The surface this antibody Fv covers on its target, a bacterial DUF1905 domain-containing protein, is built from strands and loops. A patch of aromatic and other hydrophobic side chains lies beside a polar loop bearing lysines. All structures and binding outcomes here are computed, and none has been measured.

Target sequence: VLKMPQVVCSVGEIFPGMHCLWVPDETVNSFGKQKRVIATAAKLQWHCAFNKSKTHGYYIYLNKEKFKELNLKNGSKIKIDFKADTTDLQ

Starting Fv: VH: EVQLQQSGAELVRPGALVKLSCKASGFTFINFGMHWVKQRPEQGLEWIGWIHLRKGKIIYDPRFRGKASITADTSSNTAYLQLSSLTSEDAAVYYCATGSLYDRTIGGYWGQGTTLTVSA VL: DIQMTQSPSSLFASLGGKVTITCKASQDINKDVAWFQHKPGKGPRLLIHYTDNLMPGIPSRFSGSGSGRDYSFSISNLEPEDIATYYCLQDKSLSTFGGGTKLEIK

A model of the two together, with the target as the first chain:
Amino acid sequence: VLKMPQVVCSVGEIFPGMHCLWVPDETVNSFGKQKRVIATAAKLQWHCAFNKSKTHGYYIYLNKEKFKELNLKNGSKIKIDFKADTTDLQ
Amino acid sequence: EVQLQQSGAELVRPGALVKLSCKASGFTFINFGMHWVKQRPEQGLEWIGWIHLRKGKIIYDPRFRGKASITADTSSNTAYLQLSSLTSEDAAVYYCATGSLYDRTIGGYWGQGTTLTVSA
Amino acid sequence: DIQMTQSPSSLFASLGGKVTITCKASQDINKDVAWFQHKPGKGPRLLIHYTDNLMPGIPSRFSGSGSGRDYSFSISNLEPEDIATYYCLQDKSLSTFGGGTKLEIK
């Protein structure tokens, strides 16, 4: 099984009440043009997509349920495992 | 949860001055920016300006310089839009909207709008 | 000052169909475009920012693309709730809305 190394992401709040995880540029770049990914942390697994801010790098949104379940605060750091989401089940 | 509650409708005379308010709740006010947007029925949306709620830096669209004054009171979590020398062109619905501080992106949450009528 | 030319000004479309709205900027805006939905009596709703960043809770049938001066916004599988006016906004230098597109669905 091919697995990328876990990545340290910082928690942010891109808009009021809308939390995100900041993803290092090198991690996003390793996926090339693939924007949709599956994130894994503390046995939680979910589908998401890399988003680009114009001045602060890449991020993924984190919904309120996961924010609470992972016991996060703004500024926290968390290790995330990313893999490509190649499902095309639109 | 996150709310932007705008002040009520205003009816004012030409040449007068009005101050509209936008009270925020449900988030840490100074961690974000606030935008103001004008809507006239047939002209669509026009961006007025933006304020950095922590630093107080303000940016205006040039068309609103001398017309609009944006301020905020961090102790009451309230942003203000003051309009001076009112004319019929100022009659509109005015919205406040939150914005990201990272890149000044507009529009996470919007107020309900305040209708301004200017009666000759 | 950067101008945004939005086309078309109005659209009629069928349920389940697809529509595409375009905005052309007067100069390169480096993907710094947002798309808003506006219904009467409510504040505008941000759907997409930075060309193709979909806001949380917005269905994937909304999409955006483009680069340079030329940007597109599409809605597929049109539903009655999509009846609204749509605006582009450039955010590269100050903020400038396009003229809007009124979408009607029959």
């Amino acid at each position: 099984v091919l697995k990328m190394p876990q990545v340290v992401c910082s928690v942010g709040e891109i808009f009021p009440g809308m939390h995100c995880l900041w993803v290092p540029d090198e991690t996003v770049n390793s996926f090339g043009k693939q924007k949709r990914v599956i994130a894994t942390a503390a046995k939680l697994q979910w589908h998401c997509a890399f988003n680009k801010s114009k001045t602060h790098g890449y991020y993924i949104y984190l919904n309120k349920e996961k924010f609470k379940e992972l016991n996060l605060k703004n500024g926290s750091k968390i290790k995330i495992d990313f893999k490509a989401d190649t499902t095309d089940l639109q | 949860e996150v709310q932007l509650q705008q002040s009520g409708a205003e009816l004012v005379r030409p040449g007068a001055l009005v101050k509209l308010s936008c009270k925020a709740s449900g988030f840490t006010f100074i961690n974000f920016g606030m935008h103001w947007v004008k809507q006239r029925p047939e002209q669509g949306l026009e961006w007025i300006g933006w304020i950095h709620l922590r630093k107080g830096k303000i940016i205006y669209d040039p068309r609103f310089r001398g017309k609009a004054s944006i301020t905020a009171d961090t102790s009451s979590n309230t942003a203000y839009l003051q309009l001076s020398s009112l004319t019929s062109e100022d009659a509109a619905v005015y919205y406040c909207a939150t914005g990201s501080l990272y890149d000044r992106t507009i529009g996470g949450y919007w107020g309900q709008g305040t209708t301004l009528t200017v009666s000759a | 000052d950067i101008q945004m030319t939005q086309s078309p000004s109005s659209l009629f479309a069928s349920l389940g169909g697809k529509v595409t709205i375009t905005c052309k900027a007067s100069q390169d805006i480096n993907k710094d475009v947002a798309w808003f939905q506006h219904k009467p009596g409510k504040g505008p709703r941000l759907l997409i920012h930075y060309t193709d960043n979909l806001m949380p809770g917005i269905p994937s049938r909304f999409s955006g693309s483009g680069s340079g001066r030329d940007y597109s916004f599409s809605i597929s599988n049109l539903e009655p709730e999509d009846i609204a006016t749509y605006y582009c906004l450039q955010d590269k230098s100050l903020s400038t809305f396009g003229g809007g597109t009124k979408l009607e669905i029959k």

Heavy and light chain residues carry the prefixes H: and L:, and target residues carry none. Numbering runs sequentially along each chain, without an antibody scheme. Each mutant is made from the parent, the best design so far.

At the start, H:Phe27, H:Phe32, H:Thr98, H:Ser100, H:Thr105 and L:Met55 help cover the patch formed by Phe15, Pro16 and Met18. CDR-H3 and the light chain share the loop from Asn51 to His56.

Does L:p.Asp52Phe/L:p.Pro56Ile leave the Fv binding better or worse than the parent?

Prediction: Worse. In CDR-L2, L:Asp52 forms a salt bridge with Lys35, whereas phenylalanine finds no lasting partner. L:Ile56 keeps the proline's contacts with Met18 and Tyr61 and adds Asn63, but L:His49 loses its hydrogen bond to Tyr61. The missing charge pair is a plausible cause, though the mutations are not separated.

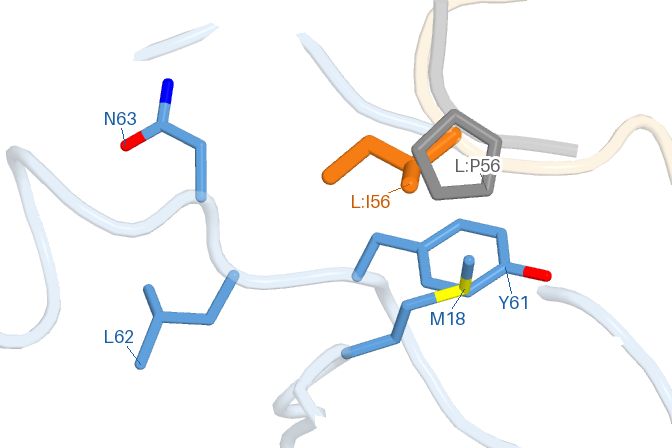
L:p.Pro56Ile near Met18, Tyr61 and Asn63, with the old side chain gray, the new one orange and target residues blue. In every panel, a dashed line is a polar contact in that particular model; the discussion ignores those that don't recur across predictions.

Might L:p.Pro56Tyr make this a weaker binder?

Prediction: Yes, weaker. Tyrosine touches Tyr61 and reaches Asn63 but gives up Met18. Neither larger residue shows a benefit from reaching Asn63, which suggests that compact, rigid proline suits this spot.

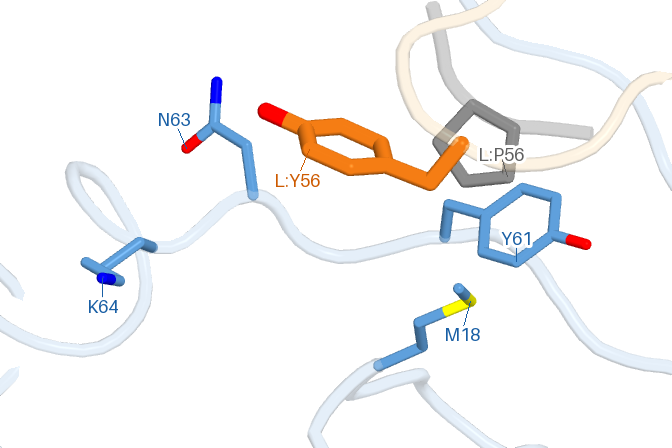
L:p.Pro56Tyr beside Met18, Tyr61 and Asn63.

Is H:p.Leu101Arg worth synthesizing if the goal is tighter binding?

Prediction: Yes, it likely binds better, and it becomes the parent. Leucine at this CDR-H3 position has no stable contact. Arginine lies against Glu13 and forms a salt bridge with it, while its backbone hydrogen bonds to that of Ile14. H:Tyr102 also gains a bond to the Glu13 backbone. A long, positive side chain seems to anchor the loop at this acidic part of the strand.

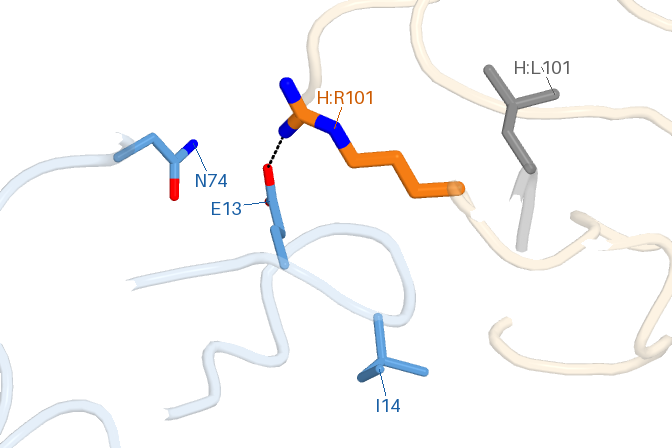
H:p.Leu101Arg with Glu13, Ile14 and Asn74.

Which tag fits H:p.Phe32Ile: better, worse or tie?

Prediction: Worse. The CDR-H1 phenylalanine spans Glu13, Phe15 and Pro16, while isoleucine reaches only Pro16. H:Ser100 also loses a hydrogen bond to the Ile14 backbone. In this parent, the smaller side chain probably leaves too much of the patch uncovered.

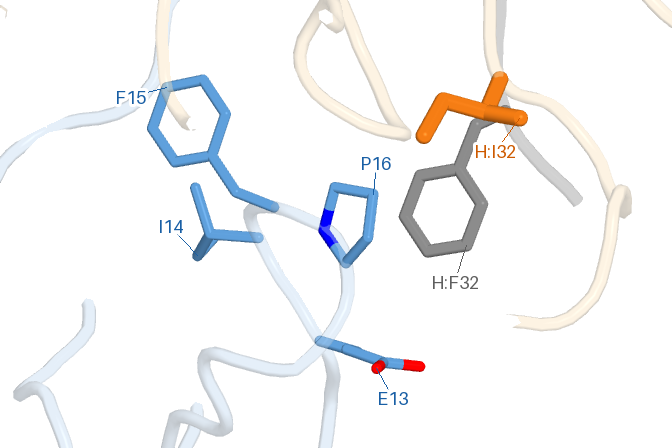
H:p.Phe32Ile facing Glu13, Phe15 and Pro16.

Is binding better or worse than the parent's with H:p.Phe32Leu?

Prediction: Worse. Leucine likewise keeps only Pro16, and H:Tyr109 slips away from that proline. A differently branched aliphatic side chain apparently cannot replace the broad ring here either.

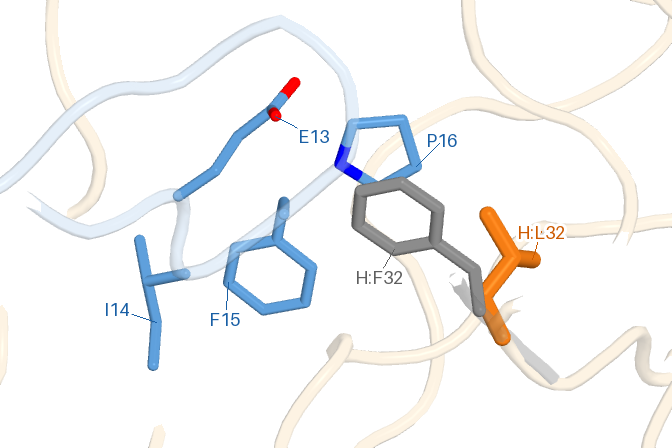
H:p.Phe32Leu facing Glu13, Phe15 and Pro16.

Would H:p.Thr98Arg weaken binding?

Prediction: Yes, by a wide margin. Threonine at the base of CDR-H3 rests against Pro16, and with arginine the Fv cannot be placed reliably on the target. A long, charged residue may not fit beside the proline, though there are no dependable new contacts to confirm this.

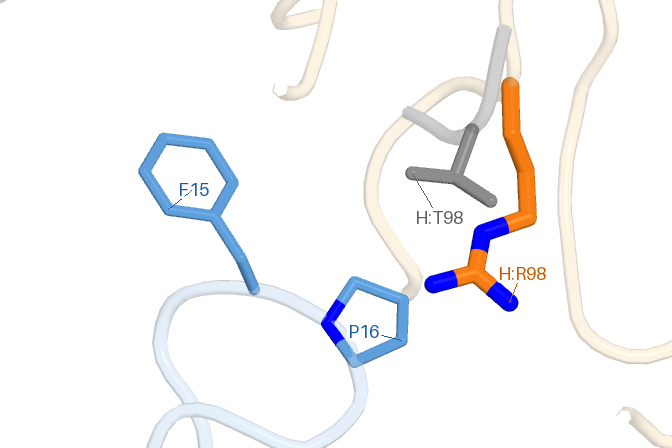
H:p.Thr98Arg next to Phe15 and Pro16.

For tighter binding, is H:p.Ser100Leu/H:p.Gly108Asn/L:p.Tyr50Phe/L:p.Asp52Leu worth making?

Prediction: No, it probably binds far worse. In the parent, H:Ser100 touches Phe15 and bonds to the Ile14 backbone, H:Gly108 grazes Phe15 and Met18, L:Tyr50 lies along Lys52, and L:Asp52 pairs with Lys35. The mutant has no trustworthy bound structure. Crowding near Phe15 and removal of the acid could both contribute.

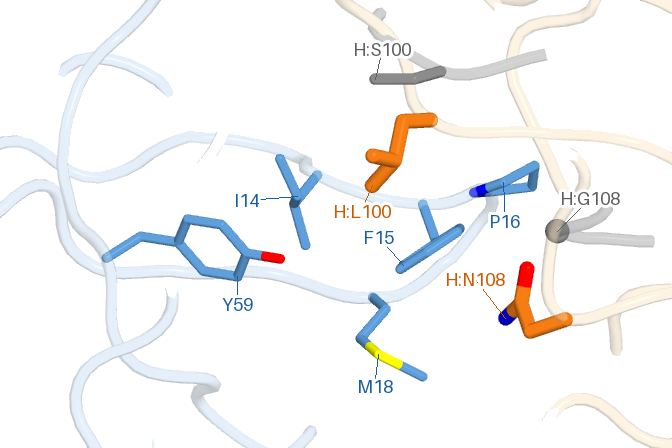
H:p.Ser100Leu/H:p.Gly108Asn around Ile14, Phe15 and Met18.

Should H:p.Phe29Ile/H:p.Gly99Glu be tagged better, worse or tie?

Prediction: Better, and both mutations are carried forward. Before and after, heavy position 29 has no persistent target contact and heavy position 99 only brushes Phe15 and Pro16, so their own contacts do not explain the gain. Elsewhere, H:Asp103 gains a hydrogen bond to Ser53 and H:Arg101 one to the Glu13 backbone, while some packing on Glu13 and the bond from H:Ser100 to Ile14 disappear. CDR-H3 may be settling differently.

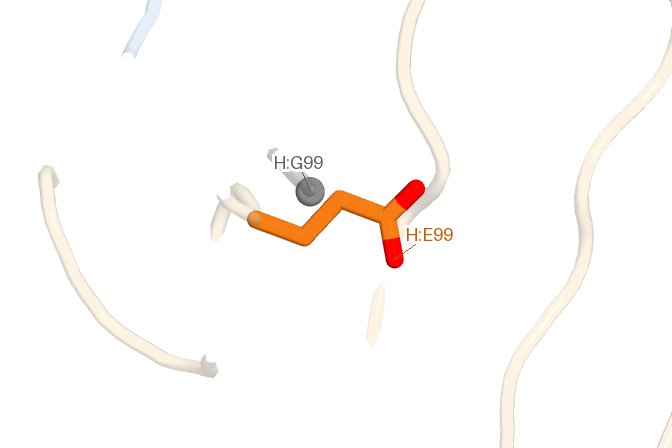
H:p.Gly99Glu, with no target residue near enough to draw.

Does H:p.Phe27Ile/H:p.Ser100Trp/H:p.Tyr102Glu/L:p.Tyr50Val bind better or worse than the parent?

Prediction: Far worse. The parent sets H:Phe27 against Pro16, H:Tyr102 against Trp22 and His56, and L:Tyr50 against Lys52 and Lys54. The mutant removes these rings and puts a bulky one where serine meets Phe15. No credible complex emerges, so the blame cannot be divided.

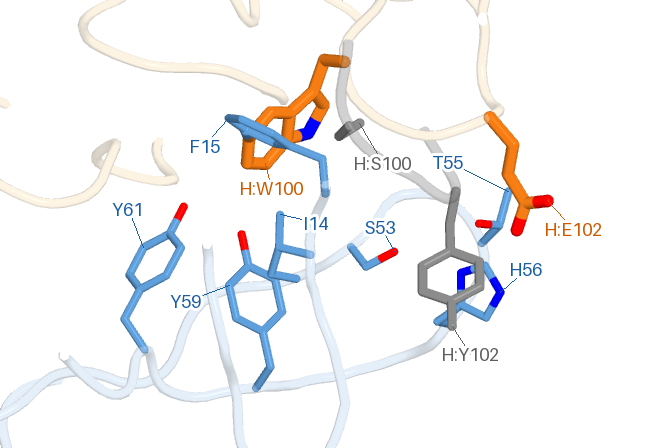
H:p.Tyr102Glu/H:p.Ser100Trp among Ile14, Phe15, Thr55 and His56.

Could H:p.Asp103Asn/L:p.Pro56Asp make the Fv a weaker binder?

Prediction: Yes, much weaker. H:Asp103 hydrogen bonds to Ser53, Thr55 and the backbone of their loop, and L:Pro56 leans on Tyr61. The mutant's placement is uncertain. Asparagine drops the charge and trades an acceptor oxygen for a donor group, which could upset that network, but replacing the proline may also hurt.

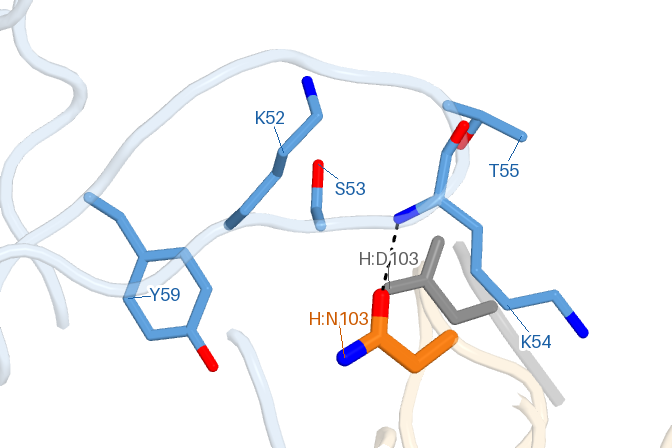
H:p.Asp103Asn by Ser53, Lys54 and Thr55.

Does L:p.Asp32Glu/L:p.Asn53Ala merit synthesis in a search for tighter binding?

Prediction: No, it likely binds much worse. In CDR-L1, L:Glu32 preserves the salt bridge to Lys54. L:Ala53 still touches Asn51 but cannot make asparagine's hydrogen bond to the Lys52 backbone, and H:Asp103 loses its bond to Ser53. A looser hold on this loop may outweigh new contacts made by H:Tyr102 and H:Tyr109.

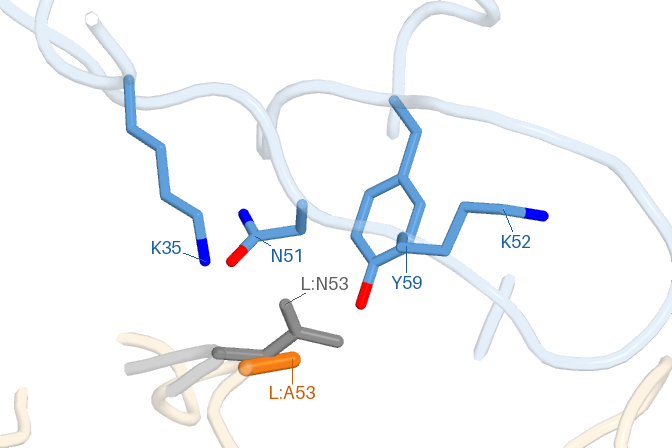
L:p.Asn53Ala near Asn51 and Lys52.

Better, worse or tie: where does H:p.Thr105Leu fall?

Prediction: Worse. Both side chains meet Phe15 from CDR-H3, but the framework residue L:Leu46 loses its contact with that ring. The extra bulk may disturb the fit, although gains at Ile14 and Lys54 leave the explanation unclear.

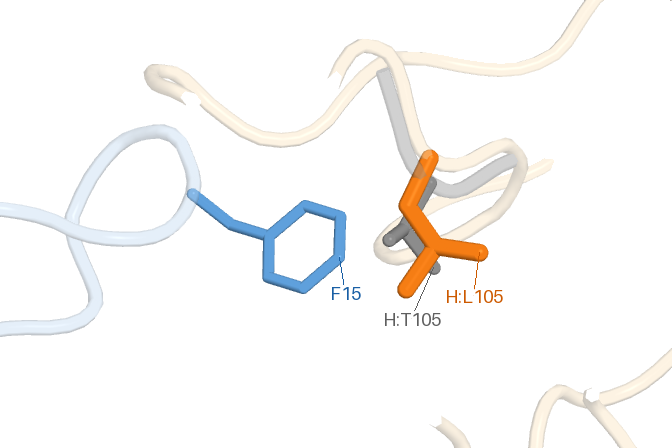
H:p.Thr105Leu against Phe15.

Does H:p.Ile30Thr/H:p.Phe32Ile/H:p.Thr98Asn/L:p.Ser95Asn leave binding better or worse than the parent's?

Prediction: Better, so the whole set enters the parent. Heavy position 30 and light position 95 make no lasting target contact in either form. H:Ile32 keeps Pro16 but loses Phe15, and H:Asn98 only skims Pro16, where threonine sat closely. In CDR-L3, L:Asp91 gains a salt bridge to Lys54, which may help, while H:Arg101 loses its bond to the Glu13 backbone. H:p.Phe32Ile alone is unfavorable in an earlier parent, so its cost seems to be either offset or dependent on its surroundings.

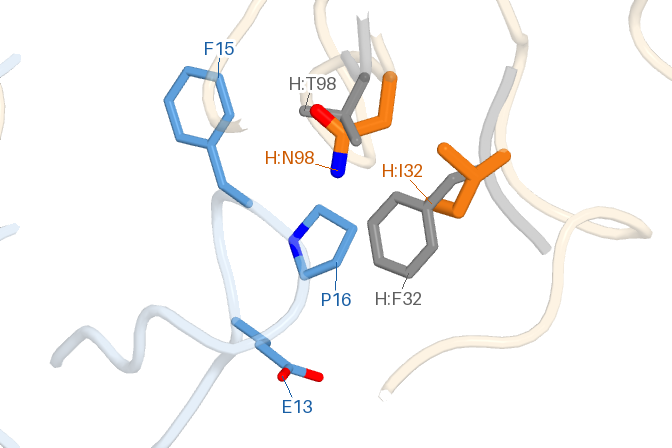
H:p.Phe32Ile/H:p.Thr98Asn with Glu13, Phe15 and Pro16.

Might binding weaken with H:p.Ser100Met/H:p.Tyr102Trp?

Prediction: Yes, greatly. Methionine keeps Phe15 and adds Ile14. Tryptophan keeps Trp22 and His56 and adds Ile14 and a bond to the Glu13 backbone. However, the tyrosine's backbone bond to Thr55 goes, as do the bonds from H:Asp103 to Ser53 and Thr55. The larger residues appear to gain contact with the strand at the expense of the polar loop.

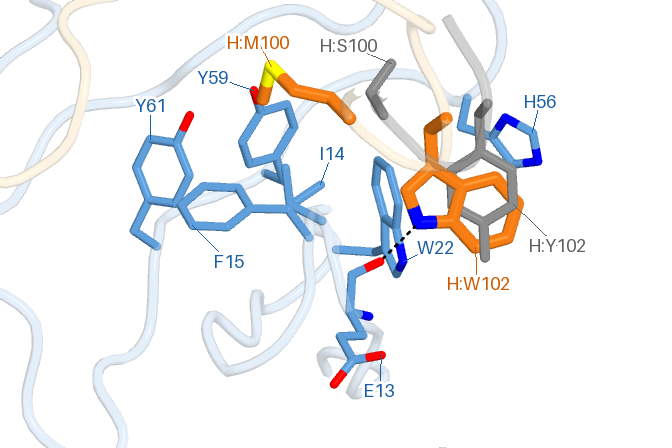
H:p.Tyr102Trp/H:p.Ser100Met among Ile14, Phe15, Trp22 and His56.

Would H:p.Ser100Pro/H:p.Thr105Val/L:p.Asn53Ser/L:p.Asp91Glu be worth making for a tighter grip?

Prediction: No, binding looks far worse. In the parent, H:Ser100 and H:Thr105 touch Phe15, L:Asn53 holds Asn51 and the Lys52 backbone, and L:Asp91 pairs with Lys54. The mutant finds no convincing bound arrangement. Proline may distort CDR-H3, and the altered light chain side chains may miss their partners, but neither effect is isolated.

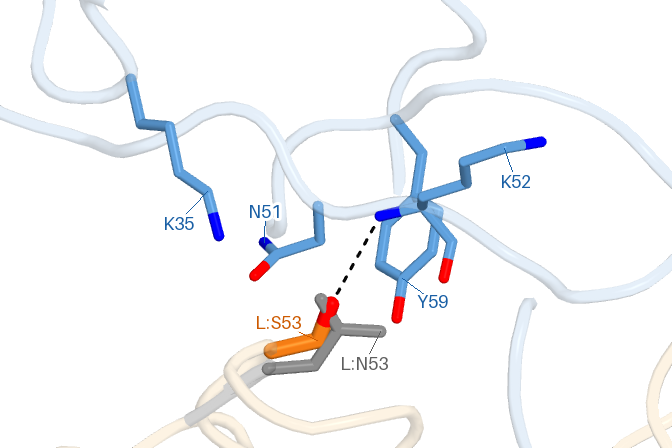
L:p.Asn53Ser near Asn51 and Lys52.

Which label suits H:p.Arg101Gly/H:p.Thr105Leu: better, worse or tie?

Prediction: Worse, and by a lot. Glycine removes the side chain that pairs with Glu13 and may loosen the backbone beside Ile14, while leucine again replaces threonine at Phe15. The resulting complex is too uncertain to read. Since H:p.Thr105Leu alone costs less in an earlier parent, losing the arginine probably adds to the damage.

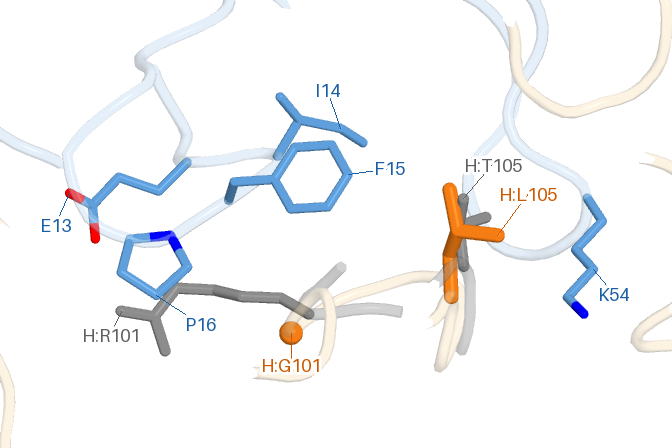
H:p.Arg101Gly/H:p.Thr105Leu with Glu13, Ile14 and Phe15.

The best design overall carries H:p.Phe29Ile/H:p.Ile30Thr/H:p.Phe32Ile/H:p.Thr98Asn/H:p.Gly99Glu/H:p.Leu101Arg/L:p.Ser95Asn. It is predicted to bind far better than the start, with a confidently modelled interface.

Its sequence: VH: EVQLQQSGAELVRPGALVKLSCKASGFTITNIGMHWVKQRPEQGLEWIGWIHLRKGKIIYDPRFRGKASITADTSSNTAYLQLSSLTSEDAAVYYCANESRYDRTIGGYWGQGTTLTVSA VL: DIQMTQSPSSLFASLGGKVTITCKASQDINKDVAWFQHKPGKGPRLLIHYTDNLMPGIPSRFSGSGSGRDYSFSISNLEPEDIATYYCLQDKSLNTFGGGTKLEIK

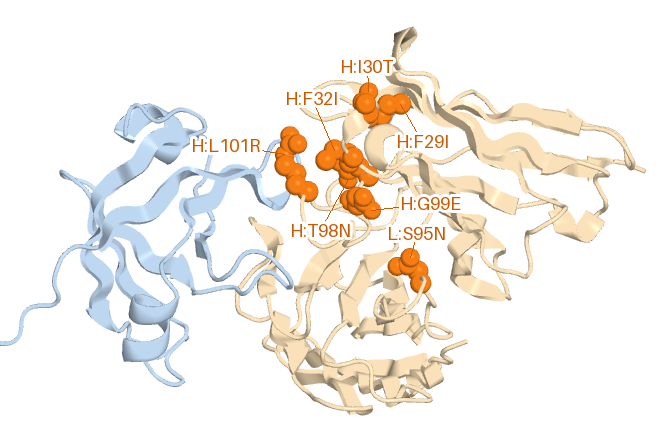
The whole final complex, with the target pale blue, the binder pale orange and side chains that differ from the start as orange spheres.

The predictions favor a binder that answers this target's charges. The clearest case is H:Arg101 opposite Glu13, the only gain traced to a single mutation. The best design also keeps acids facing the lysines, with L:Asp32 and L:Asp91 at Lys54 and L:Asp52 at Lys35. Along the polar loop, the predictions favor the hydrogen bonding side chains of H:Asp103 and L:Asn53, flanked by the rings of H:Tyr102 and L:Tyr50, although that evidence comes from combined mutations.

Over Phe15, Pro16 and Met18, the favored cover combines hydrophobic H:Phe27, L:Met55 and L:Pro56 with small side chains at heavy positions 98, 100 and 105. Heavy position 32 prefers phenylalanine when changed alone, yet accepts isoleucine in combination. The predictions argue against adding bulk around this patch, removing charge partners, or trading hydrogen bonds to the polar loop for extra packing.